# Nanobody variants against a DUF3224 domain-containing protein from Maritalea

Target sequence: MKLSGTYTHFAWDETVVKQINDQQKLSEALVKEEFDGDLKGSASIKMQIFYCEEGTAQYHGFRLFNGTLKGEQGTLTILETGTWTKDKATTNWQIVEGSGTGAFEGATGNGGYEAGHTKQVDWHLELTR

Starting nanobody, numbered sequentially along the chain: QVQLVESGGRLVQTGGSLRLSCAASGDIYSVNVMGWFRQAPGKEREFVAAINRLFYYEYYADSVAGRFTISRDNAKNTVALQMNSLKPEDTAIYYCAAADNARTPSEVDYWGQGTQVTVSS

Predicted structure:
């Protein structure tokens, strides 16, 4: 089934793990998110962010979602990987196989988003169960 | 090096609104966060609001949440603080700040010179 929706960040706790030089650093962040649309609820993601140069970064993390799939309750873990270029994030999502509970039992799939510097992120996810 | 220049501080009445602006120049991509701190007479400098440069995220001190809004203009490399429903306790020098984290003054890498906001009764 093809799913879509939005999310916003409502908490962002980031710590520099290692400063490499004036432009490059590795950080880690715990980020809390509110989802709306076909997935409605809350999520948290623990991610590592490598800042490369002048407005670019690479990142990955595991997002733990708790909420509803079209009104049916469950939990789901999504692996996020992506890059930030000067003005745009390009992100891939992969459902962690075996992570789903309730509405997400047996769920697999992939998706992602492309987003600029905006409050809402418009995401898509193709889910099979 | 990052240079920060604040503007817009002035006298306003209780319940009024005011917009502060901060222009950033120099090596602006070396910091992740821009934001605002304030210092009232006889008090320590305290966090007000911040916005992440890449990953869109706004965060606010509890005392200003719902009344203040931070925003940025990427084309002008500016950050603005819209202050609504102002109270006398909002009277302070407001400092623009830039850092990788900007939750406490000790985390801030670059400060502006400050702009005075006075809220009269």
């Amino acid at each position: 089934m093809k799913l879509s929706g939005t999310y916003t960040h409502f908490a962002w706790d980031e710590t520099v793990v290692k400063q490499i030089n004036d432009q490059q650093k590795l950080s880690e962040a715990l980020v809390k998110e509110e989802f709306d649309g076909d997935l409605k609820g809350s999520a948290s993601i623990k991610m590592q962010i490598f800042y490369c140069e002048e407005g670019t970064a690479q990142y990955h993390g595991f997002r733990l979602f708790n909420g509803t799939l079209k009104g049916e309750q469950g939990t789901l873990t999504i692996l996020e990987t992506g890059t930030w270029t000067k003005d745009k994030a390009t992100t891939n999502w992969q459902i962690v196989e075996g992570s789903g509970t309730g509405a997400f039992e047996g769920a697999t799939g992939n998706g992602g988003y492309e987003a600029g510097h905006t409050k809402q992120v418009d995401w898509h996810l193709e889910l099979t169960r | 090096q990052v240079q920060l220049v604040e503007s817009g501080g002035r006298l306003v009445q209780t319940g009024g609104s005011l917009r502060l602006s901060c222009a950033a120049s120099g090596d602006i991509y070396s910091v992740n966060v821009m934001g605002w701190f304030r210092q009232a007479p006889g008090k320590e400098r305290e966090f007000v609001a911040a916005i992440n440069r890449l990953f869109y995220y706004e965060y606010y001190a509890d005392s200003v949440a719902g009344r203040f809004t931070i925003s940025r203009d990427n084309a002008k490399n500016t950050v603005a603080l819209q202050m609504n429903s102002l109270k006398p306790e909002d009277t302070a020098i407001y400092y623009c700040a830039a850092a990788d984290n900007a939750r406490t003054p000790s985390e801030v890498d670059y400060w502006g010179q400050g702009t005075q906001v006075t809220v009269s009764s």

Every structure here, and every gain, loss or tie, was computed rather than measured.

## 1. S30N + R53N

Binder Ser30, in CDR1, grazed target Asp22 and Lys25, while binder Arg53, in CDR2, made a backbone hydrogen bond to target His117. I'd call this variant a loser for predicted binding, and the starting design remained the incumbent. It could not be placed reliably on the target, so neither substitution could be singled out.

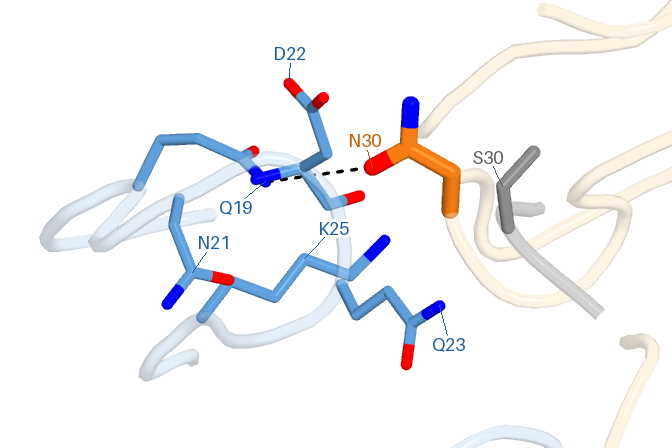
S30N near target Asp22, Gln23 and Lys25, with the old side chain gray, the new one orange and target residues blue. Dashes in these pictures mark polar contacts in a single prediction; the text counts only contacts that most of the models share.

## 2. R53T + F55S

Alongside binder Arg53 and its bond to target His117, CDR2 residue Phe55 packed against target Trp12, Ile49, Tyr59 and Trp84. With both substitutions made, predicted binding went down. No dependable pose emerged. A small, polar serine probably left that hydrophobic patch uncovered, although R53T may have contributed.

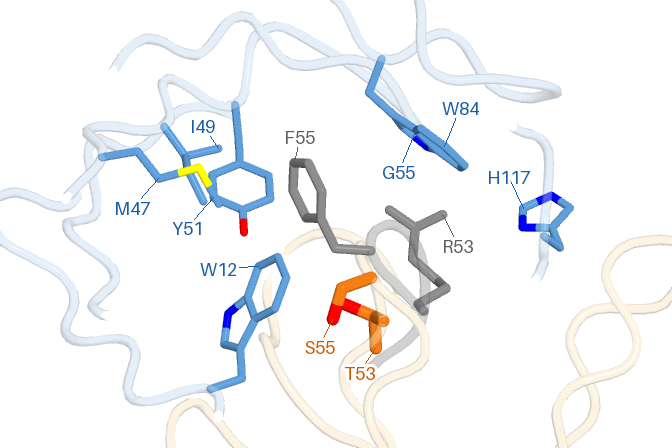
R53T + F55S among target Trp12, Ile49, Trp84 and His117.

## 3. Y29N + Y56H

Binder Tyr29, in CDR1, rested on target Glu54 and Gly55. Binder Tyr56, in CDR2, lay against target His117, Thr118 and Lys119 and made a backbone hydrogen bond to His9. Predicted affinity was lower than the incumbent's. The binding pose was uncertain, but shrinking two aromatic side chains plausibly cost packing surface.

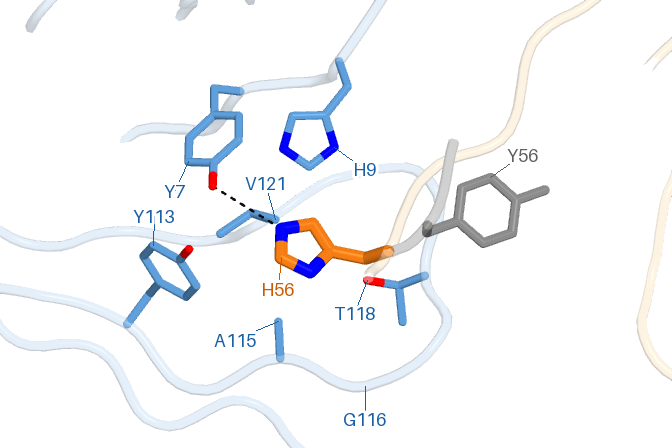
Y56H near target His9, Tyr113 and Thr118.

## 4. R53W

This variant changed only binder Arg53, whose contact was the backbone hydrogen bond to target His117. Following R53W, modelled binding was enhanced, and the variant became the incumbent. Trp53 kept that bond, while binder Glu58 lost a salt bridge to target Lys119. These contacts did not explain the gain.

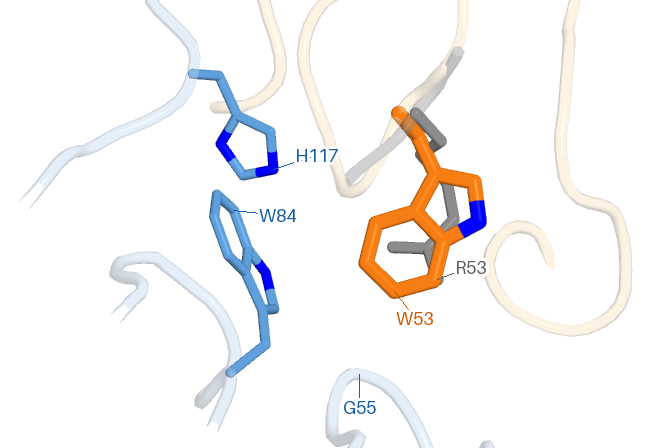
R53W beside target Gly55, Trp84 and His117.

## 5. L54Y + F55I

In CDR2, binder Leu54 packed on target Tyr51 and Trp84 and made a backbone hydrogen bond to His117. Its neighbor Phe55 covered target Trp12, Ile49, Tyr59 and Trp84. The pair sharply weakened predicted affinity and was dropped. No trustworthy complex was obtained. Tyrosine may have brought an unwelcome hydroxyl into the patch, or branched isoleucine may have been a poor replacement for a flat ring.

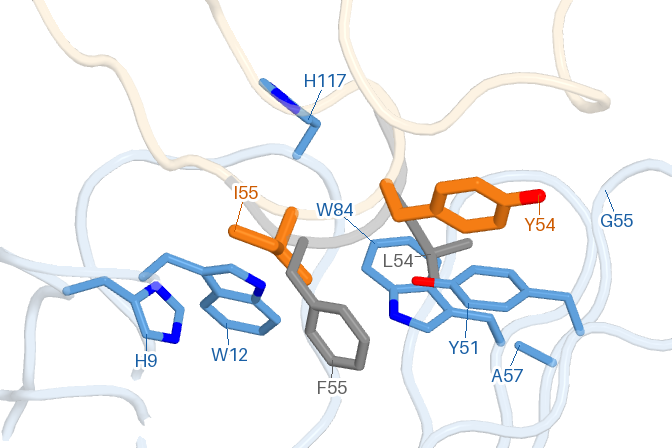
L54Y + F55I near target Trp12, Tyr51, Trp84 and His117.

## 6. N52R + D100N

Binder Asn52, in CDR2, only brushed target Trp12, and binder Asp100, in CDR3, formed a salt bridge with target Lys25. With the incumbent as the baseline, the pair raised predicted affinity greatly, and both substitutions were carried forward.

Arg52 packed on target Trp12, formed a salt bridge with Glu14, and hydrogen-bonded to Tyr51 and, through backbone, His117. Asn100 hydrogen-bonded to target Lys25 and packed on it and Val16. Binder Tyr57 and Tyr59 gained hydrogen bonds to the target backbone at Phe10 and Trp12, respectively, while binder Tyr29 and Arg103 each lost a contact. Arginine's reach and charge seemed well suited to an aromatic ring beside an acid, though this variant could not apportion the credit.

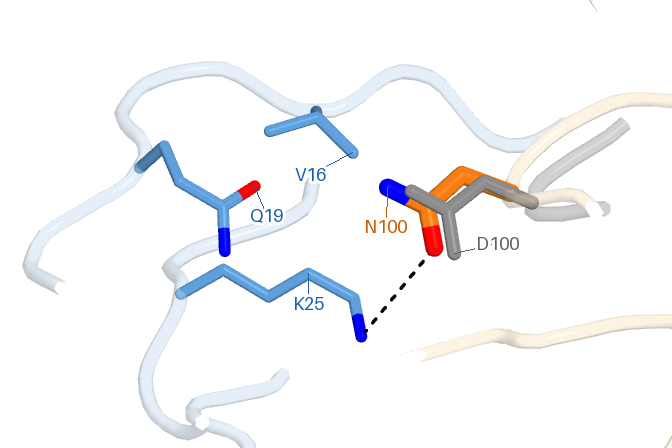
D100N near target Val16, Gln19 and Lys25.

## 7. L54M + Y56W

Binder Leu54 sat on target Tyr51 and Trp84, and binder Tyr56 lay along target His117, Thr118 and Lys119. I'd call this pair a winner for predicted binding, and it became the incumbent.

Met54 packed on target Ala57, Tyr59 and Trp84, with a backbone hydrogen bond to His117. Trp56 kept the tyrosine's contacts. Binder Trp53 now packed on target Tyr51, Gly55 and Trp84, while binder Phe55 left target Ile49. Flexible methionine may have let the loop settle more closely, but neither substitution was tested alone.

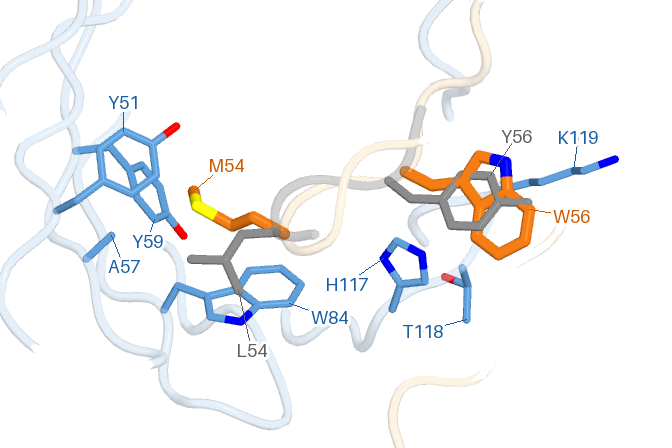
L54M + Y56W with target Ala57, Tyr59, Trp84 and His117 to Lys119.

## 8. R52V + M54Y

Binder Arg52 engaged target Trp12, Glu14 and His117, and binder Met54 contacted target Ala57, Tyr59, Trp84 and His117. When both were replaced, predicted binding fell steeply, and the incumbent stayed. The variant had no convincing pose. Valine could not supply the salt bridge, and tyrosine at 54 again came with a second change that obscured its effect.

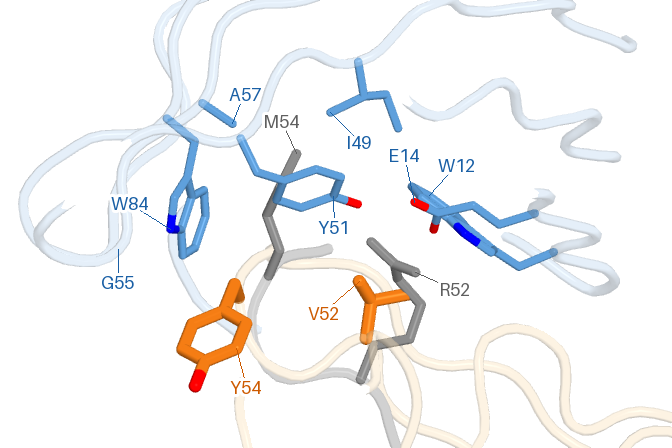
R52V + M54Y near target Trp12, Glu14, Ala57 and Trp84.

## 9. R52T + M54L

The same binder residues were changed: Arg52, paired with target Glu14, and Met54, set against target Ala57, Tyr59 and Trp84. Predicted affinity was far lower than the incumbent's.

Thr52 merely skimmed target Trp12. Leu54 packed on target Tyr51, Gly55 and Trp84, and binder Trp53 lost its packing on those residues. Because leucine had served at 54 in earlier incumbents, losing arginine was the likelier main cause.

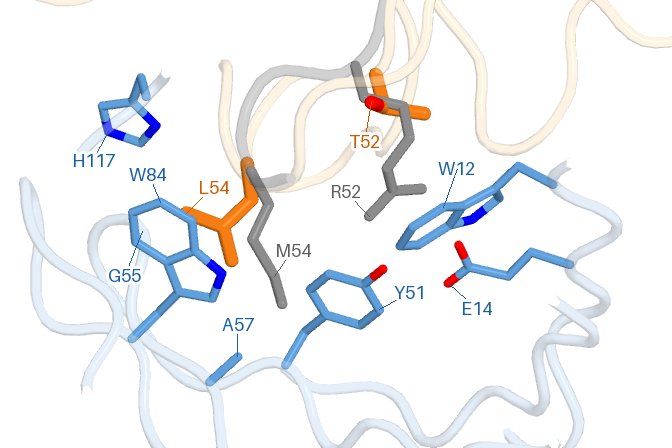
R52T + M54L near target Trp12, Glu14, Tyr51 and Trp84.

## 10. M54F + W56Y

Binder Met54 touched target Ala57, Tyr59 and Trp84, while binder Trp56 covered target His117 to Lys119 and made a backbone hydrogen bond to His9. Following these substitutions, modelled binding was essentially unaltered, and the incumbent was retained.

Tyr56 kept the same contacts. Phe54 lost the backbone bond to target His117 and took over Trp53's packing on target Tyr51, Gly55 and Trp84. Binder Phe55 regained target Ile49. The patch apparently accepted more than one arrangement of hydrophobic side chains, including a ring at 54.

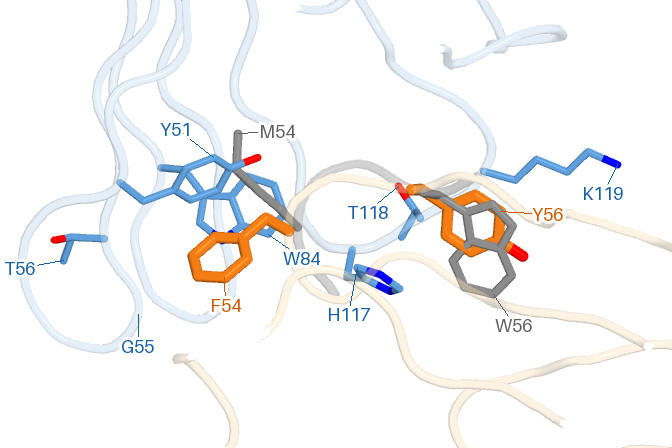
M54F + W56Y with target Tyr51, Gly55, Trp84 and His117 to Lys119.

## 11. Y29E + S30T

Binder Tyr29 leaned on target Glu54 and Gly55, and binder Ser30 made a backbone hydrogen bond to target Lys25. This CDR1 pair greatly weakened predicted affinity and was discarded.

Glu29 touched only target Glu54, and Thr30 packed on target Gln23. Binder Asn32 lost its hydrogen bond to target Lys25, and binder Arg52 its backbone bond to target His117. Placing one acid against another was plausibly unfavorable, though the disrupted bonding to Lys25 could also have mattered.

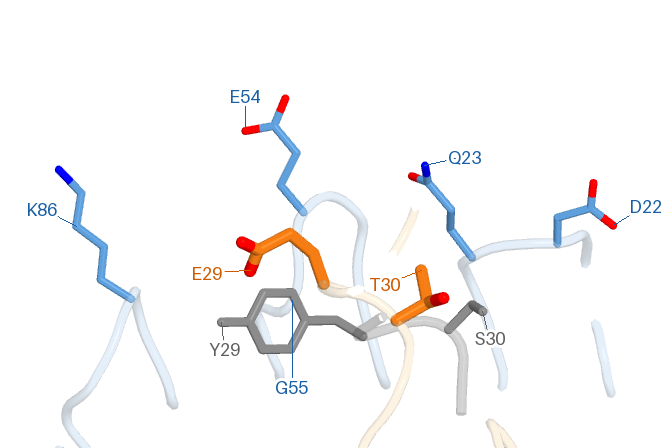
Y29E + S30T near target Gln23, Glu54 and Gly55.

## 12. D27I + F55L

Binder Asp27, in CDR1, had no persistent target contact, whereas binder Phe55 reached target His9, Trp12, Tyr59, Trp84, Ala89 and Tyr113. Against the incumbent baseline, the pair lowered predicted affinity substantially.

Ile27 touched target Gln23. Leu55 packed on target Trp12, Ile49, Tyr59 and Trp84 but missed His9, Ala89 and Tyr113. Binder Arg52 lost its backbone bond to target His117. Hydrophobicity alone seemed insufficient in this aromatic-rich site, although no replacement of Phe55 was tested in isolation.

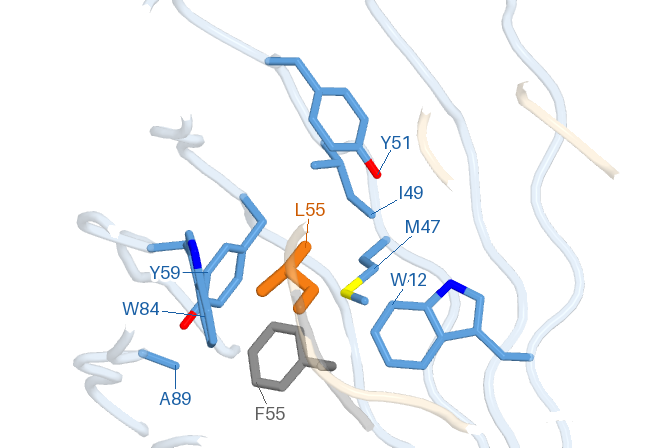
F55L among target Trp12, Ile49, Tyr59, Trp84 and Ala89.

## 13. R52G

Binder Arg52 provided packing on target Trp12, the salt bridge to Glu14 and a backbone hydrogen bond to His117. I'd call R52G a heavy loser for predicted binding.

Gly52 made no lasting contact, and binder Trp53 lost its packing on target Tyr51, Gly55 and Trp84. This single substitution isolated the importance of position 52. Glycine probably both removed an anchor and loosened the loop.

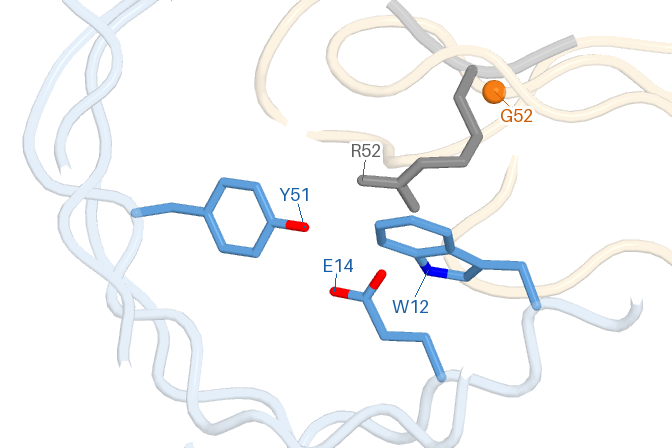
R52G near target Trp12, Glu14 and Tyr51.

## 14. E58W

Binder Glu58, in CDR2, formed a salt bridge with target Lys119 in the incumbent. With tryptophan there, predicted binding dropped sharply.

Trp58 packed on target Lys119 without pairing its charge. Binder Arg52 lost its backbone bond to target His117, and binder Asp27 came close to the like-charged target Asp22. Since variant 4 had improved despite losing this salt bridge, the bulky ring may also have hurt by shifting the binder.

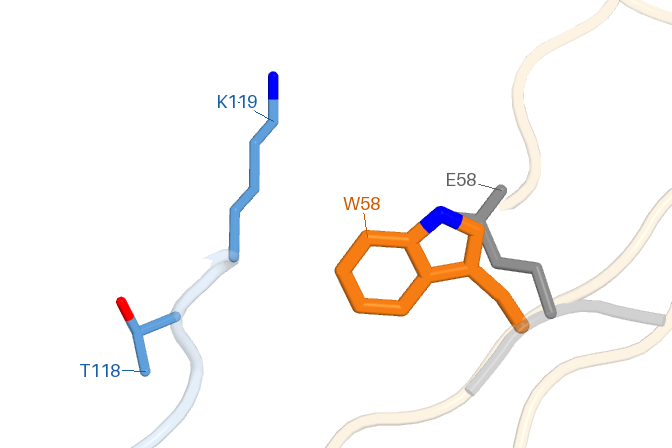
E58W beside target Thr118 and Lys119.

## 15. N32M

Binder Asn32, in CDR1, hydrogen-bonded to target Glu14 and Lys25. Predicted affinity with N32M was similar to the incumbent's, and the substitution was not kept. Met32 packed on target Glu14, Val16, Lys25 and Tyr51, so broader packing apparently offset the lost hydrogen bonds.

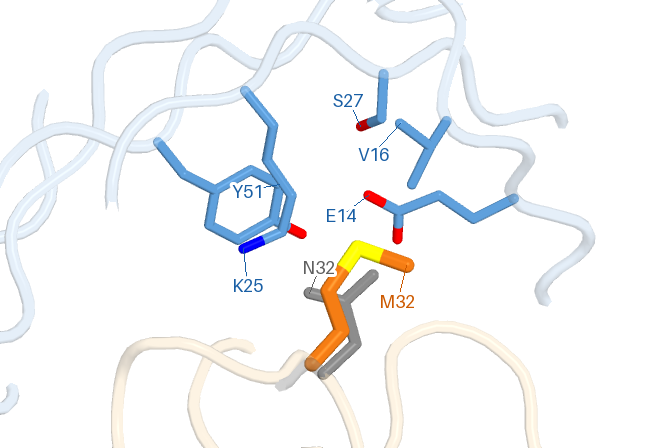
N32M among target Glu14, Val16, Lys25 and Tyr51.

## The final design

The best design was variant 7, carrying N52R + R53W + L54M + Y56W + D100N. It was predicted to bind far better than the starting nanobody, with a confidently modelled interface.

Final sequence: QVQLVESGGRLVQTGGSLRLSCAASGDIYSVNVMGWFRQAPGKEREFVAAIRWMFWYEYYADSVAGRFTISRDNAKNTVALQMNSLKPEDTAIYYCAAANNARTPSEVDYWGQGTQVTVSS

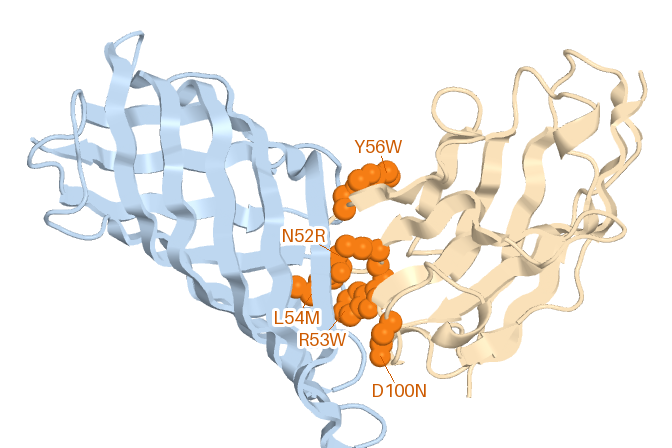
The whole final complex, with the target pale blue, the binder pale orange and side chains that differ from the start as orange spheres.

## What the predictions favored

CDR2 carried most of the interface. The predictions favored arginine at binder position 52, against target Trp12 and Glu14, and tryptophan at 53. Around target Tyr51, Tyr59 and Trp84, they favored a hydrophobic residue at binder 54, such as methionine or phenylalanine, and phenylalanine at 55. Either tryptophan or tyrosine suited binder 56, along target His117 to Lys119, and glutamate suited 58. Binder Tyr57 and Tyr59, never varied, hydrogen-bonded to the target backbone.

Outside CDR2, the favored design kept binder Tyr29 and Ser30 and placed Asn100 by target Val16 and Lys25, while position 32 accepted asparagine or methionine.

The clearest things to avoid were a short side chain at binder 52 and tryptophan at 58. Non-aromatic residues at 55, tyrosine at 54 and an acid at 29 also accompanied weaker predicted binding, but only in paired substitutions, so those warnings were less certain.